Biochemist: A loop proline sits beside a largely hydrophobic stretch of strands on our target, the chloroplastic ATP synthase epsilon chain from Pentapetalae. The binder is an antibody Fv, numbered sequentially along each chain.

The target is: MTLLKLCVLTPNQIVWDSEVEQIILSTSSGQIGILPNHIPIATALNIGILRLNSNGQWFSIALMGGVARIANNAITILVKDAKVR

The starting design is: VH: EVQLVQSGAEVKKPGASVKVSCKASGYDIIFYGMHWVRQAPGQGLEWIGGILPAVDVAYYRRKFQGRVTMTADTSTSTVYMELSSLRSEDTAVYYCARLGFFLSLDPPYLDYWGQGTLVTVSS VL: DVQVTQSPSSLSASVGDRVTITCRSSQSVKPGSRFNSLSWYLHKPGKAPQLLIYDISNRASGVPDRFSGSGSGTDFTLTISSLQPEDFATYYCLQQRNFLPTFGQGTKVEIK

The predicted pose of the binder on its target:
């Protein structure tokens, strides 16, 4: 089973850094579901919720202001602020 | 092709301020960081601070806190560093350098550098 | 606070010599860490610094294979296997921990 390498960070800390099965990124402009081998995307974020599945368990991270990049089964999210749960 | 082009040399008196620009081309600045590094005569490289344009957050080495401001204008792909209350020891060549922090799984490094801007502070 | 110390501060060498420069950090670095990295730069007077090695041992694009990086833990080495005339410069290691880089003080490589 191919996994996604997810990194969520703010300028001061790493909020999440693990392999995950999938993510769902919900933003004001819409919802993006990402599974392994997704085409490359780069997008700005204003306000969003990241849902991630790790070992069959769902987690939520609230995101405020930043960017997300998906490429080569790697997802990097840099935001001004993030809160787990 | 990535290029970082800095503004020209400046001569300033003690107590003045200087604002150095760094115009980026060949990439979108919101997906990277920009750091500023200086070298005073006879000294090594010294990191001053950086900015993450995507989140409009600047961060500075402690000794410059309160004297330096870094800003970005994404519409012109230009990053600025302003250093105030200049002293003679601020005489240096100032470089902007792109931080690849957000690129991939690779660890961060400073991959592209501007040509440098000489700032001379003399009375 | 991270402290990064290079040795030697300067050295004299001839074309063809093997040159070794060391870098010691107060904080450990593991290869492949996203936010704790060690890299090497070359700096010549009148020119911008140039990336040589990233993530301890990876050669940047266009860097000749006579340059190599190695090390683990807190001790790292830049090696020039056969010094060329264009290699006379000052070399810096950089440890970047999260967003906060610390340069070594530099090693000046001079022609003998």
């Amino acid at each position: 089973m191919t996994l996604l390498k997810l990194c969520v960070l703010t300028p001061n800390q790493i909020v999440w850094d693990s392999e995950v099965e999938q993510i769902i990124l919900s933003t004001s402009s819409g919802q993006i579901g990402i599974l392994p081998n997704h085409i490359p995307i780069a997008t700005a974020l204003n306000i969003g919720i990241l849902r991630l599945n790790s070992n069959g368990q769902w987690f939520s991270i609230a995101l405020m202001g930043g960017v997300a990049r998906i490429a080569n089964n790697a997802i990097t999210i840099l935001v001004k602020d993030a809160k787990v749960r | 092709e990535v290029q970082l082009v800095q503004s020209g040399a400046e001569v300033k008196k003690p107590g003045a301020s200087v604002k150095v620009s760094c115009k980026a081309s060949g990439y979108d600045i919101i997906f990277y960081g920009m750091h500023w590094v200086r070298q005073a005569p006879g000294q090594g490289l010294e990191w001053i601070g950086g900015i993450l344009p995507a989140v409009d957050v600047a961060y500075y080495r402690r000794k410059f806190q309160g004297r330096v401001t870094m800003t970005a204008d994404t519409s012109t792909s230009t990053v600025y560093m302003e250093l105030s209350s200049l002293r003679s020891e601020d005489t240096a060549v100032y470089y902007c350098a792109r931080l690849g922090f957000f690129l991939s799984l690779d660890p961060p490094y400073l991959d592209y550098w501007g040509q440098g801007t000489l700032v001379t502070v003399s009375s | 606070d991270v402290q990064v110390t290079q040795s030697p501060s300067s050295l004299s060498a001839s074309v063809g010599d093997r040159v070794t420069i060391t870098c010691r950090s107060s904080q450990s670095v593991k290869p492949g860490s996203r936010f704790n990295s060690l890299s090497w730069y070359l700096h010549k007077p009148g020119k911008a610094p140039q990336l040589l090695i990233y993530d301890i041992s990876n050669r940047a694009s266009g860097v000749p294979d006579r340059f190599s990086g190695s090390g683990s833990g807190t001790d790292f080495t830049l090696t020039i296997s056969s010094l060329q005339p264009e290699d006379f410069a000052t070399y810096y290691c950089l440890q970047q921990r999260n967003f906060l880089p610390t340069f070594g003080q530099g090693t000046k490589v001079e022609i003998k």

Structural biologist: Every structure and outcome here is computed rather than measured, with each mutation judged by how a prediction model scores the interface. The mutations come in pairs, so their separate effects remain uncertain.

Biochemist: What comes of heavy-chain F to N at position 102 with light-chain F to M at position 99?

Structural biologist: The design is about level by the score, so the start remains the running best. Heavy-chain 102, in CDR-H3, loses its packing across target V67 to R69 and T76 to L78, and light-chain 99 leaves target P11. New packing, including heavy-chain L103 against target T76, may compensate.

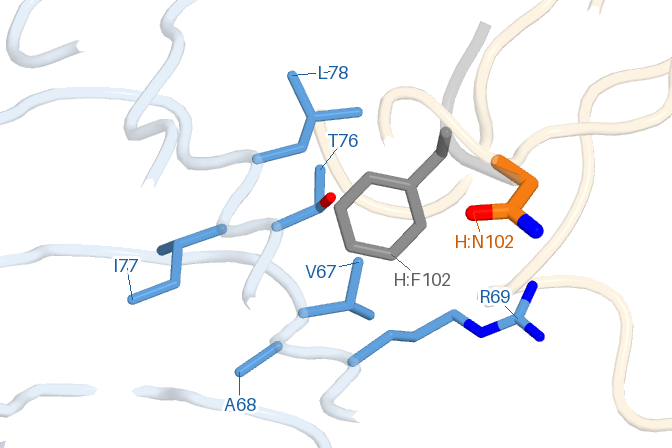
Heavy-chain F to N at position 102, old side chain gray and new orange, with target residues including V67, R69 and L78 in blue. Here and below, any dashes link polar atoms that lie close in one sampled model; the discussion ignores those that don't recur across predictions.

Biochemist: And heavy-chain V to K at position 57 with light-chain F to L at position 35?

Structural biologist: That pair is predicted to stabilize the complex and becomes the running best. The CDR-H2 lysine meets target P11, as valine does. The smaller CDR-L1 leucine keeps target I14 but gives up C7 and L9. Heavy-chain L103 takes over target V67 from heavy-chain F102, though the contacts don't clearly explain the gain.

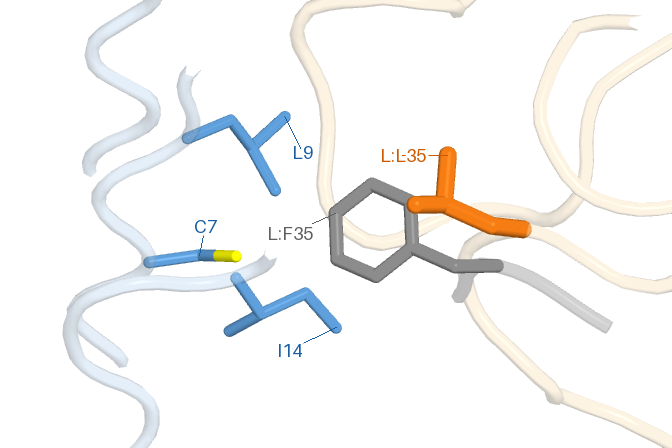
Light-chain F to L at position 35, with target C7, L9 and I14.

Biochemist: What about heavy-chain L to W at position 105 with light-chain F to V at position 99?

Structural biologist: It is inferior to the running best by the score. The CDR-H3 tryptophan adds target L6 and C7 to K5 and A74, but the short CDR-L3 valine misses target P11. Losing a ring against that proline may outweigh the added packing.

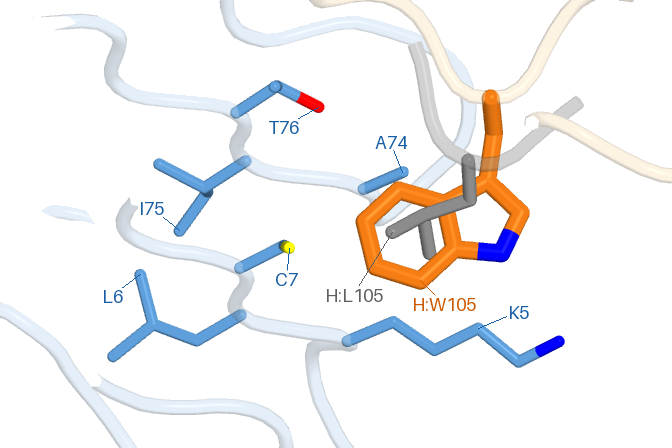
Heavy-chain L to W at position 105, with target K5, L6, C7 and A74.

Biochemist: Heavy-chain K to L at position 57 with light-chain L to Q at position 35?

Structural biologist: These are predicted to destabilize the complex greatly. The old residues touch target P11 and I14, respectively. The variant cannot be placed reliably, so any cost of putting polar glutamine beside isoleucine is conjecture.

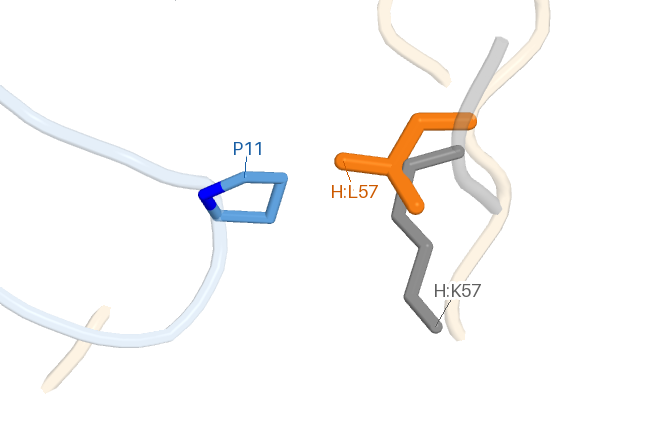
Heavy-chain K to L at position 57, overlaid on the earlier pose, with target P11.

Biochemist: How does heavy-chain L to N at position 103 fare with light-chain F to M at position 99?

Structural biologist: By the score, it is inferior. The leucine lies against target V67, T76 and L78, with a backbone hydrogen bond to T76. Asparagine keeps none of this, plausibly being too polar for the patch, and methionine only grazes target P11.

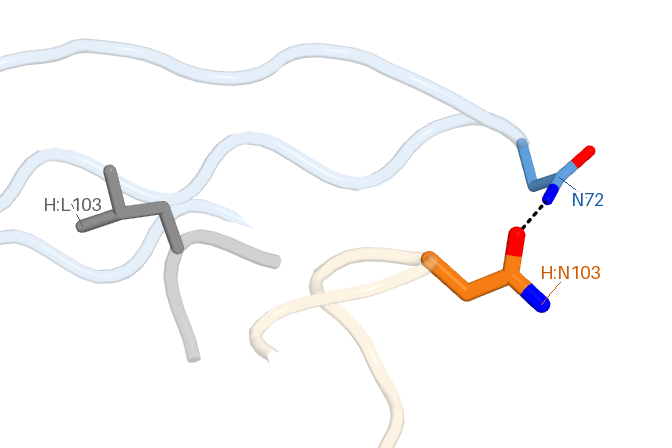
Heavy-chain L to N at position 103, with target N72 and the old binder overlaid on the new pose.

Biochemist: Take heavy-chain L to P at position 105 with light-chain N to G at position 98.

Structural biologist: This design is superior by the score, and both mutations join the running best. Proline gives up leucine's contacts with target K5 and A74, while light-chain 98 has no lasting contact either way. Heavy-chain F101 gains target L78 and light-chain L35 gains target L9, perhaps through altered loop shapes.

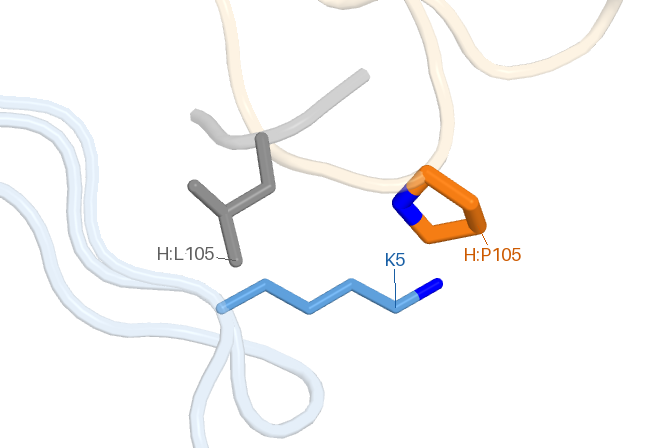
Heavy-chain L to P at position 105, with target K5 and the old binder overlaid on the new pose.

Biochemist: What about heavy-chain Y to V at both positions 32 and 59?

Structural biologist: They are predicted to destabilize the complex. Heavy-chain Y32, in CDR-H1, hydrogen-bonds to target R69, and heavy-chain Y59, in CDR-H2, rests on target P11 and bonds to its backbone. Valine lacks both the reach and the hydroxyl, and those contacts disappear.

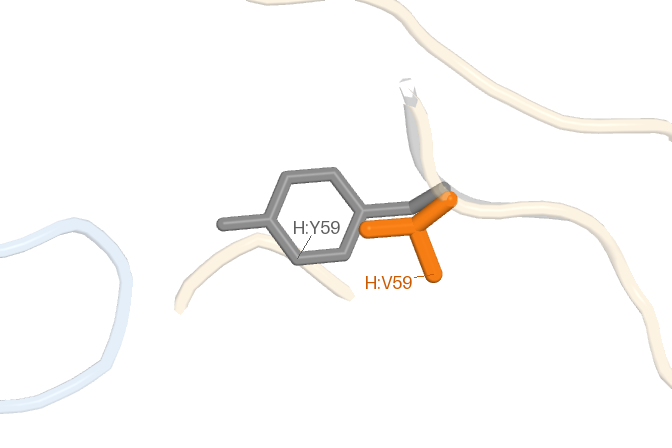
Heavy-chain Y to V at position 59, old binder overlaid on the new pose, with no target residue near enough to draw.

Biochemist: Heavy-chain F to D at position 31 and L to S at position 103?

Structural biologist: The result is far inferior by the score, with no dependable pose. In the running best, the phenylalanine covers target A42, T43 and V67, while the leucine just brushes target R69. A charge on that mostly nonpolar patch is probably costly.

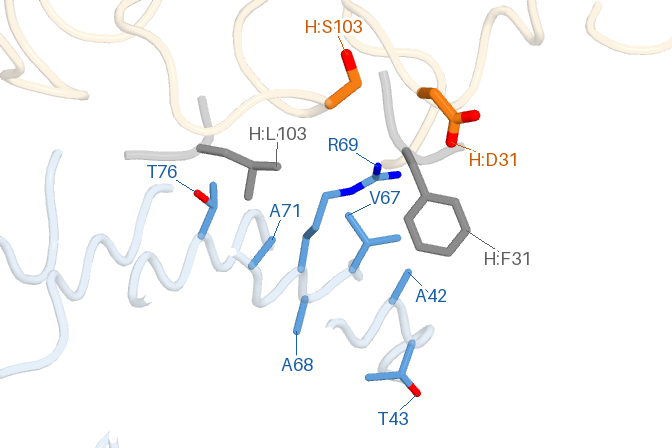
Heavy-chain F to D at position 31 and L to S at position 103, with target A42, T43, V67 and R69.

Biochemist: And heavy-chain Y to H at position 32 with D to P at position 56?

Structural biologist: The prediction is that they destabilize the complex. Histidine drops the hydrogen bond to target R69, and proline removes aspartate's salt bridge to target K80. Neighbouring heavy-chain V55 also loses target P11, L78 and V79, suggesting a disturbed CDR-H2.

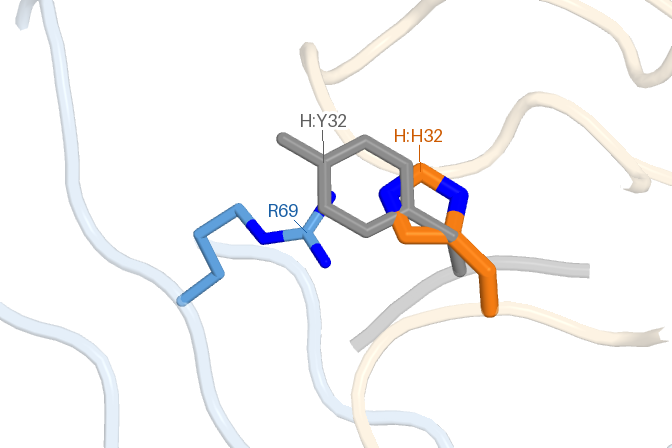
Heavy-chain Y to H at position 32, with target R69.

Biochemist: What of heavy-chain F to W at position 31 and Y to E at position 32?

Structural biologist: That design is inferior by the score. Tryptophan keeps target A42, T43 and V67, but glutamate makes no stable contact with target R69 despite its opposite charge. Heavy-chain I30 also leaves target V67, and heavy-chain Y59 loses its hydrogen bond.

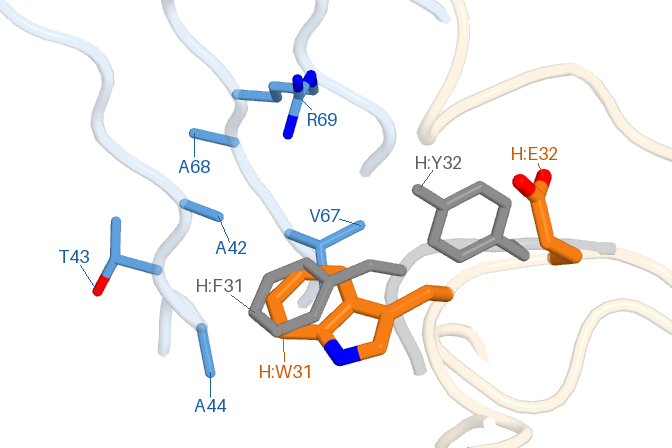
Heavy-chain F to W at position 31 and Y to E at position 32, with target A42, T43, V67 and R69.

Biochemist: Heavy-chain K to F at position 57 and L to Q at position 103?

Structural biologist: Together they are predicted to destabilize the complex. Phenylalanine retains target P11, while glutamine loses a faint contact with target R69. The cost may lie elsewhere, in lost hydrogen bonds from heavy-chain Y59 to target P11 and from light-chain R34 to target T76.

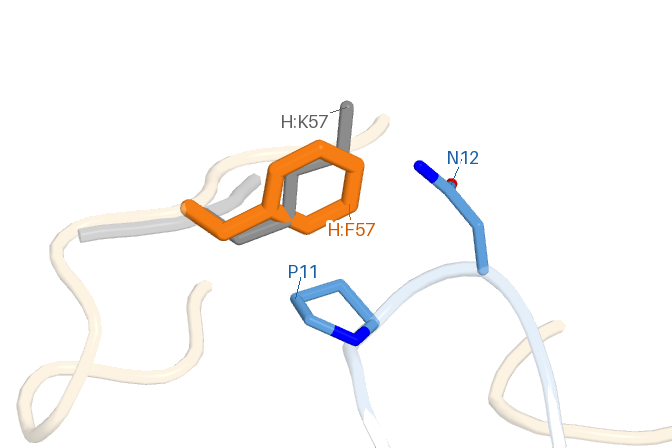
Heavy-chain K to F at position 57, with target P11 and N12.

Biochemist: Suppose heavy-chain K to F at position 57 comes with S to V at position 104.

Structural biologist: The score is essentially unchanged, and the running best stands. The positions keep target P11 and A74, respectively. Heavy-chain Y59 again loses its bond, so that loss alone seems not to explain the previous outcome.

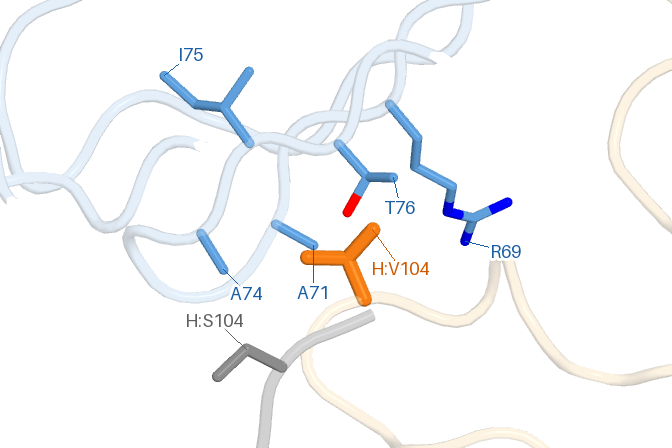
Heavy-chain S to V at position 104, old binder overlaid on the new pose, with target R69, A74 and T76.

Biochemist: How about heavy-chain V to K at position 55 and L to Q at position 103?

Structural biologist: By the score it is far inferior, and its placement is uncertain. The valine nestles against target P11, L78, V79 and K80, where lysine could crowd the site and repel K80. Glutamine, replacing the leucine that skims target R69, may contribute.

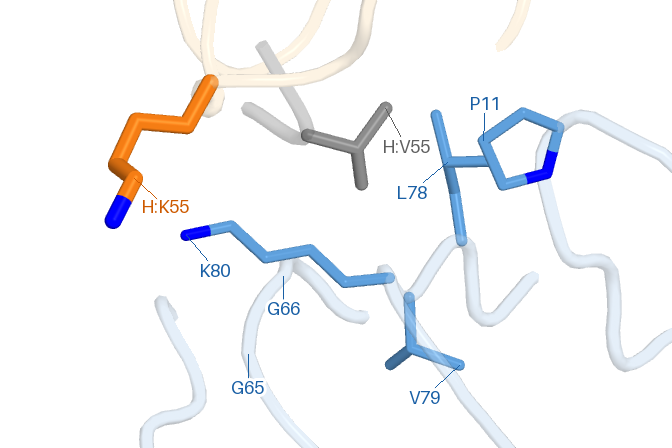
Heavy-chain V to K at position 55, overlaid on the earlier pose, with target P11, L78, V79 and K80.

Biochemist: Heavy-chain L to I at position 52 and F to S at position 101?

Structural biologist: This pair is predicted to destabilize the complex. Position 52 trades target L78 for P11, and serine loses phenylalanine's packing against target T76 and L78. The pose also shifts, which obscures the cause.

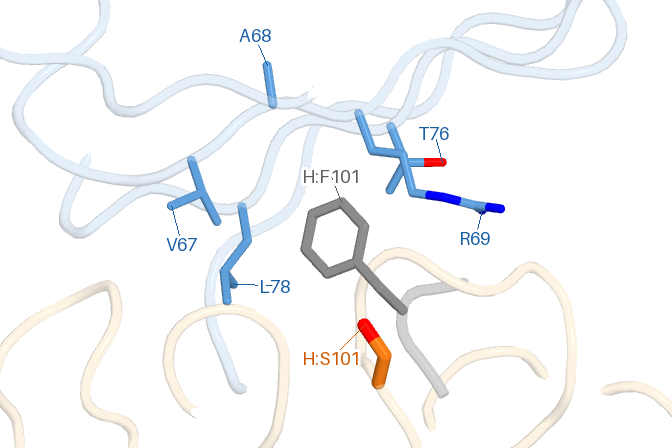
Heavy-chain F to S at position 101, with target V67, T76 and L78.

Biochemist: And heavy-chain F to P at position 101 with F to I at position 102?

Structural biologist: It is far superior by the score and becomes the running best. Proline relinquishes target T76 and L78, and isoleucine swaps packing on target T76 for glancing contacts with L9, T76 and L78. However, heavy-chain L103 gains target V67 and T76, and heavy-chain S104 forms a backbone hydrogen bond to target T76. A reshaped CDR-H3 may seat these neighbours better.

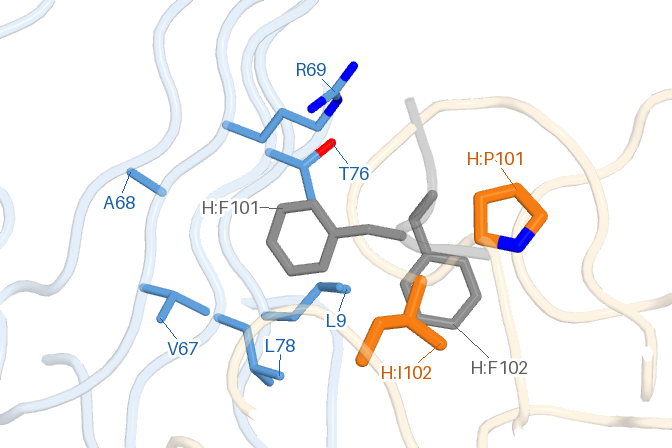
Heavy-chain F to P at position 101 and F to I at position 102, with target L9, V67, T76 and L78.

Biochemist: Which design leads overall?

Structural biologist: That one, far superior to the start by the score and with a confidently predicted interface. It carries heavy-chain K57, P101, I102 and P105, plus light-chain L35 and G98.

Its sequence is: VH: EVQLVQSGAEVKKPGASVKVSCKASGYDIIFYGMHWVRQAPGQGLEWIGGILPAVDKAYYRRKFQGRVTMTADTSTSTVYMELSSLRSEDTAVYYCARLGPILSPDPPYLDYWGQGTLVTVSS VL: DVQVTQSPSSLSASVGDRVTITCRSSQSVKPGSRLNSLSWYLHKPGKAPQLLIYDISNRASGVPDRFSGSGSGTDFTLTISSLQPEDFATYYCLQQRGFLPTFGQGTKVEIK

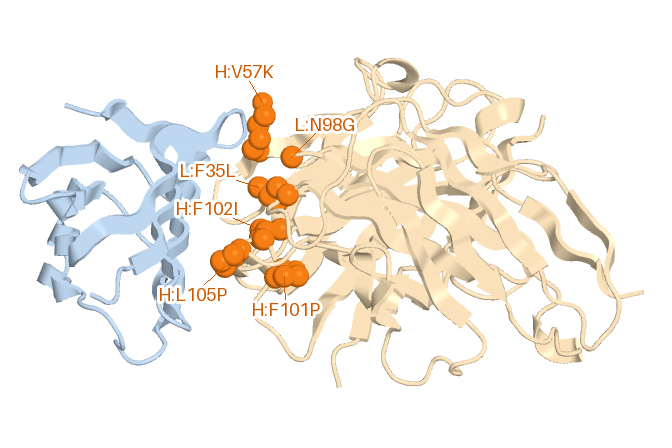
The whole final complex, target pale blue and binder pale orange, with side chains that differ from the start as orange spheres.

Biochemist: So what does this target want from a binder?

Structural biologist: The predictions favor hydrophobic cover over the strands: an aromatic at heavy-chain 31 on target A42, T43 and V67, heavy-chain I30 and A54 beside it, a compact heavy-chain V55 on target L78 to K80, and heavy-chain L103 across target V67, R69 and T76. Target P11 takes packing from heavy-chain K57 and light-chain F99, and its backbone bonds to heavy-chain Y59. Target T76 hydrogen-bonds with heavy-chain S104 and light-chain R34. In CDR-H3, shape appears to matter more than bulk, with prolines at 101 and 105.

With the caution that all mutations are paired, the predictions disfavor charge at heavy-chain 31 or 55, polar residues at heavy-chain 103, and replacing heavy-chain Y32, even though that tyrosine has no steady contact in the final interface.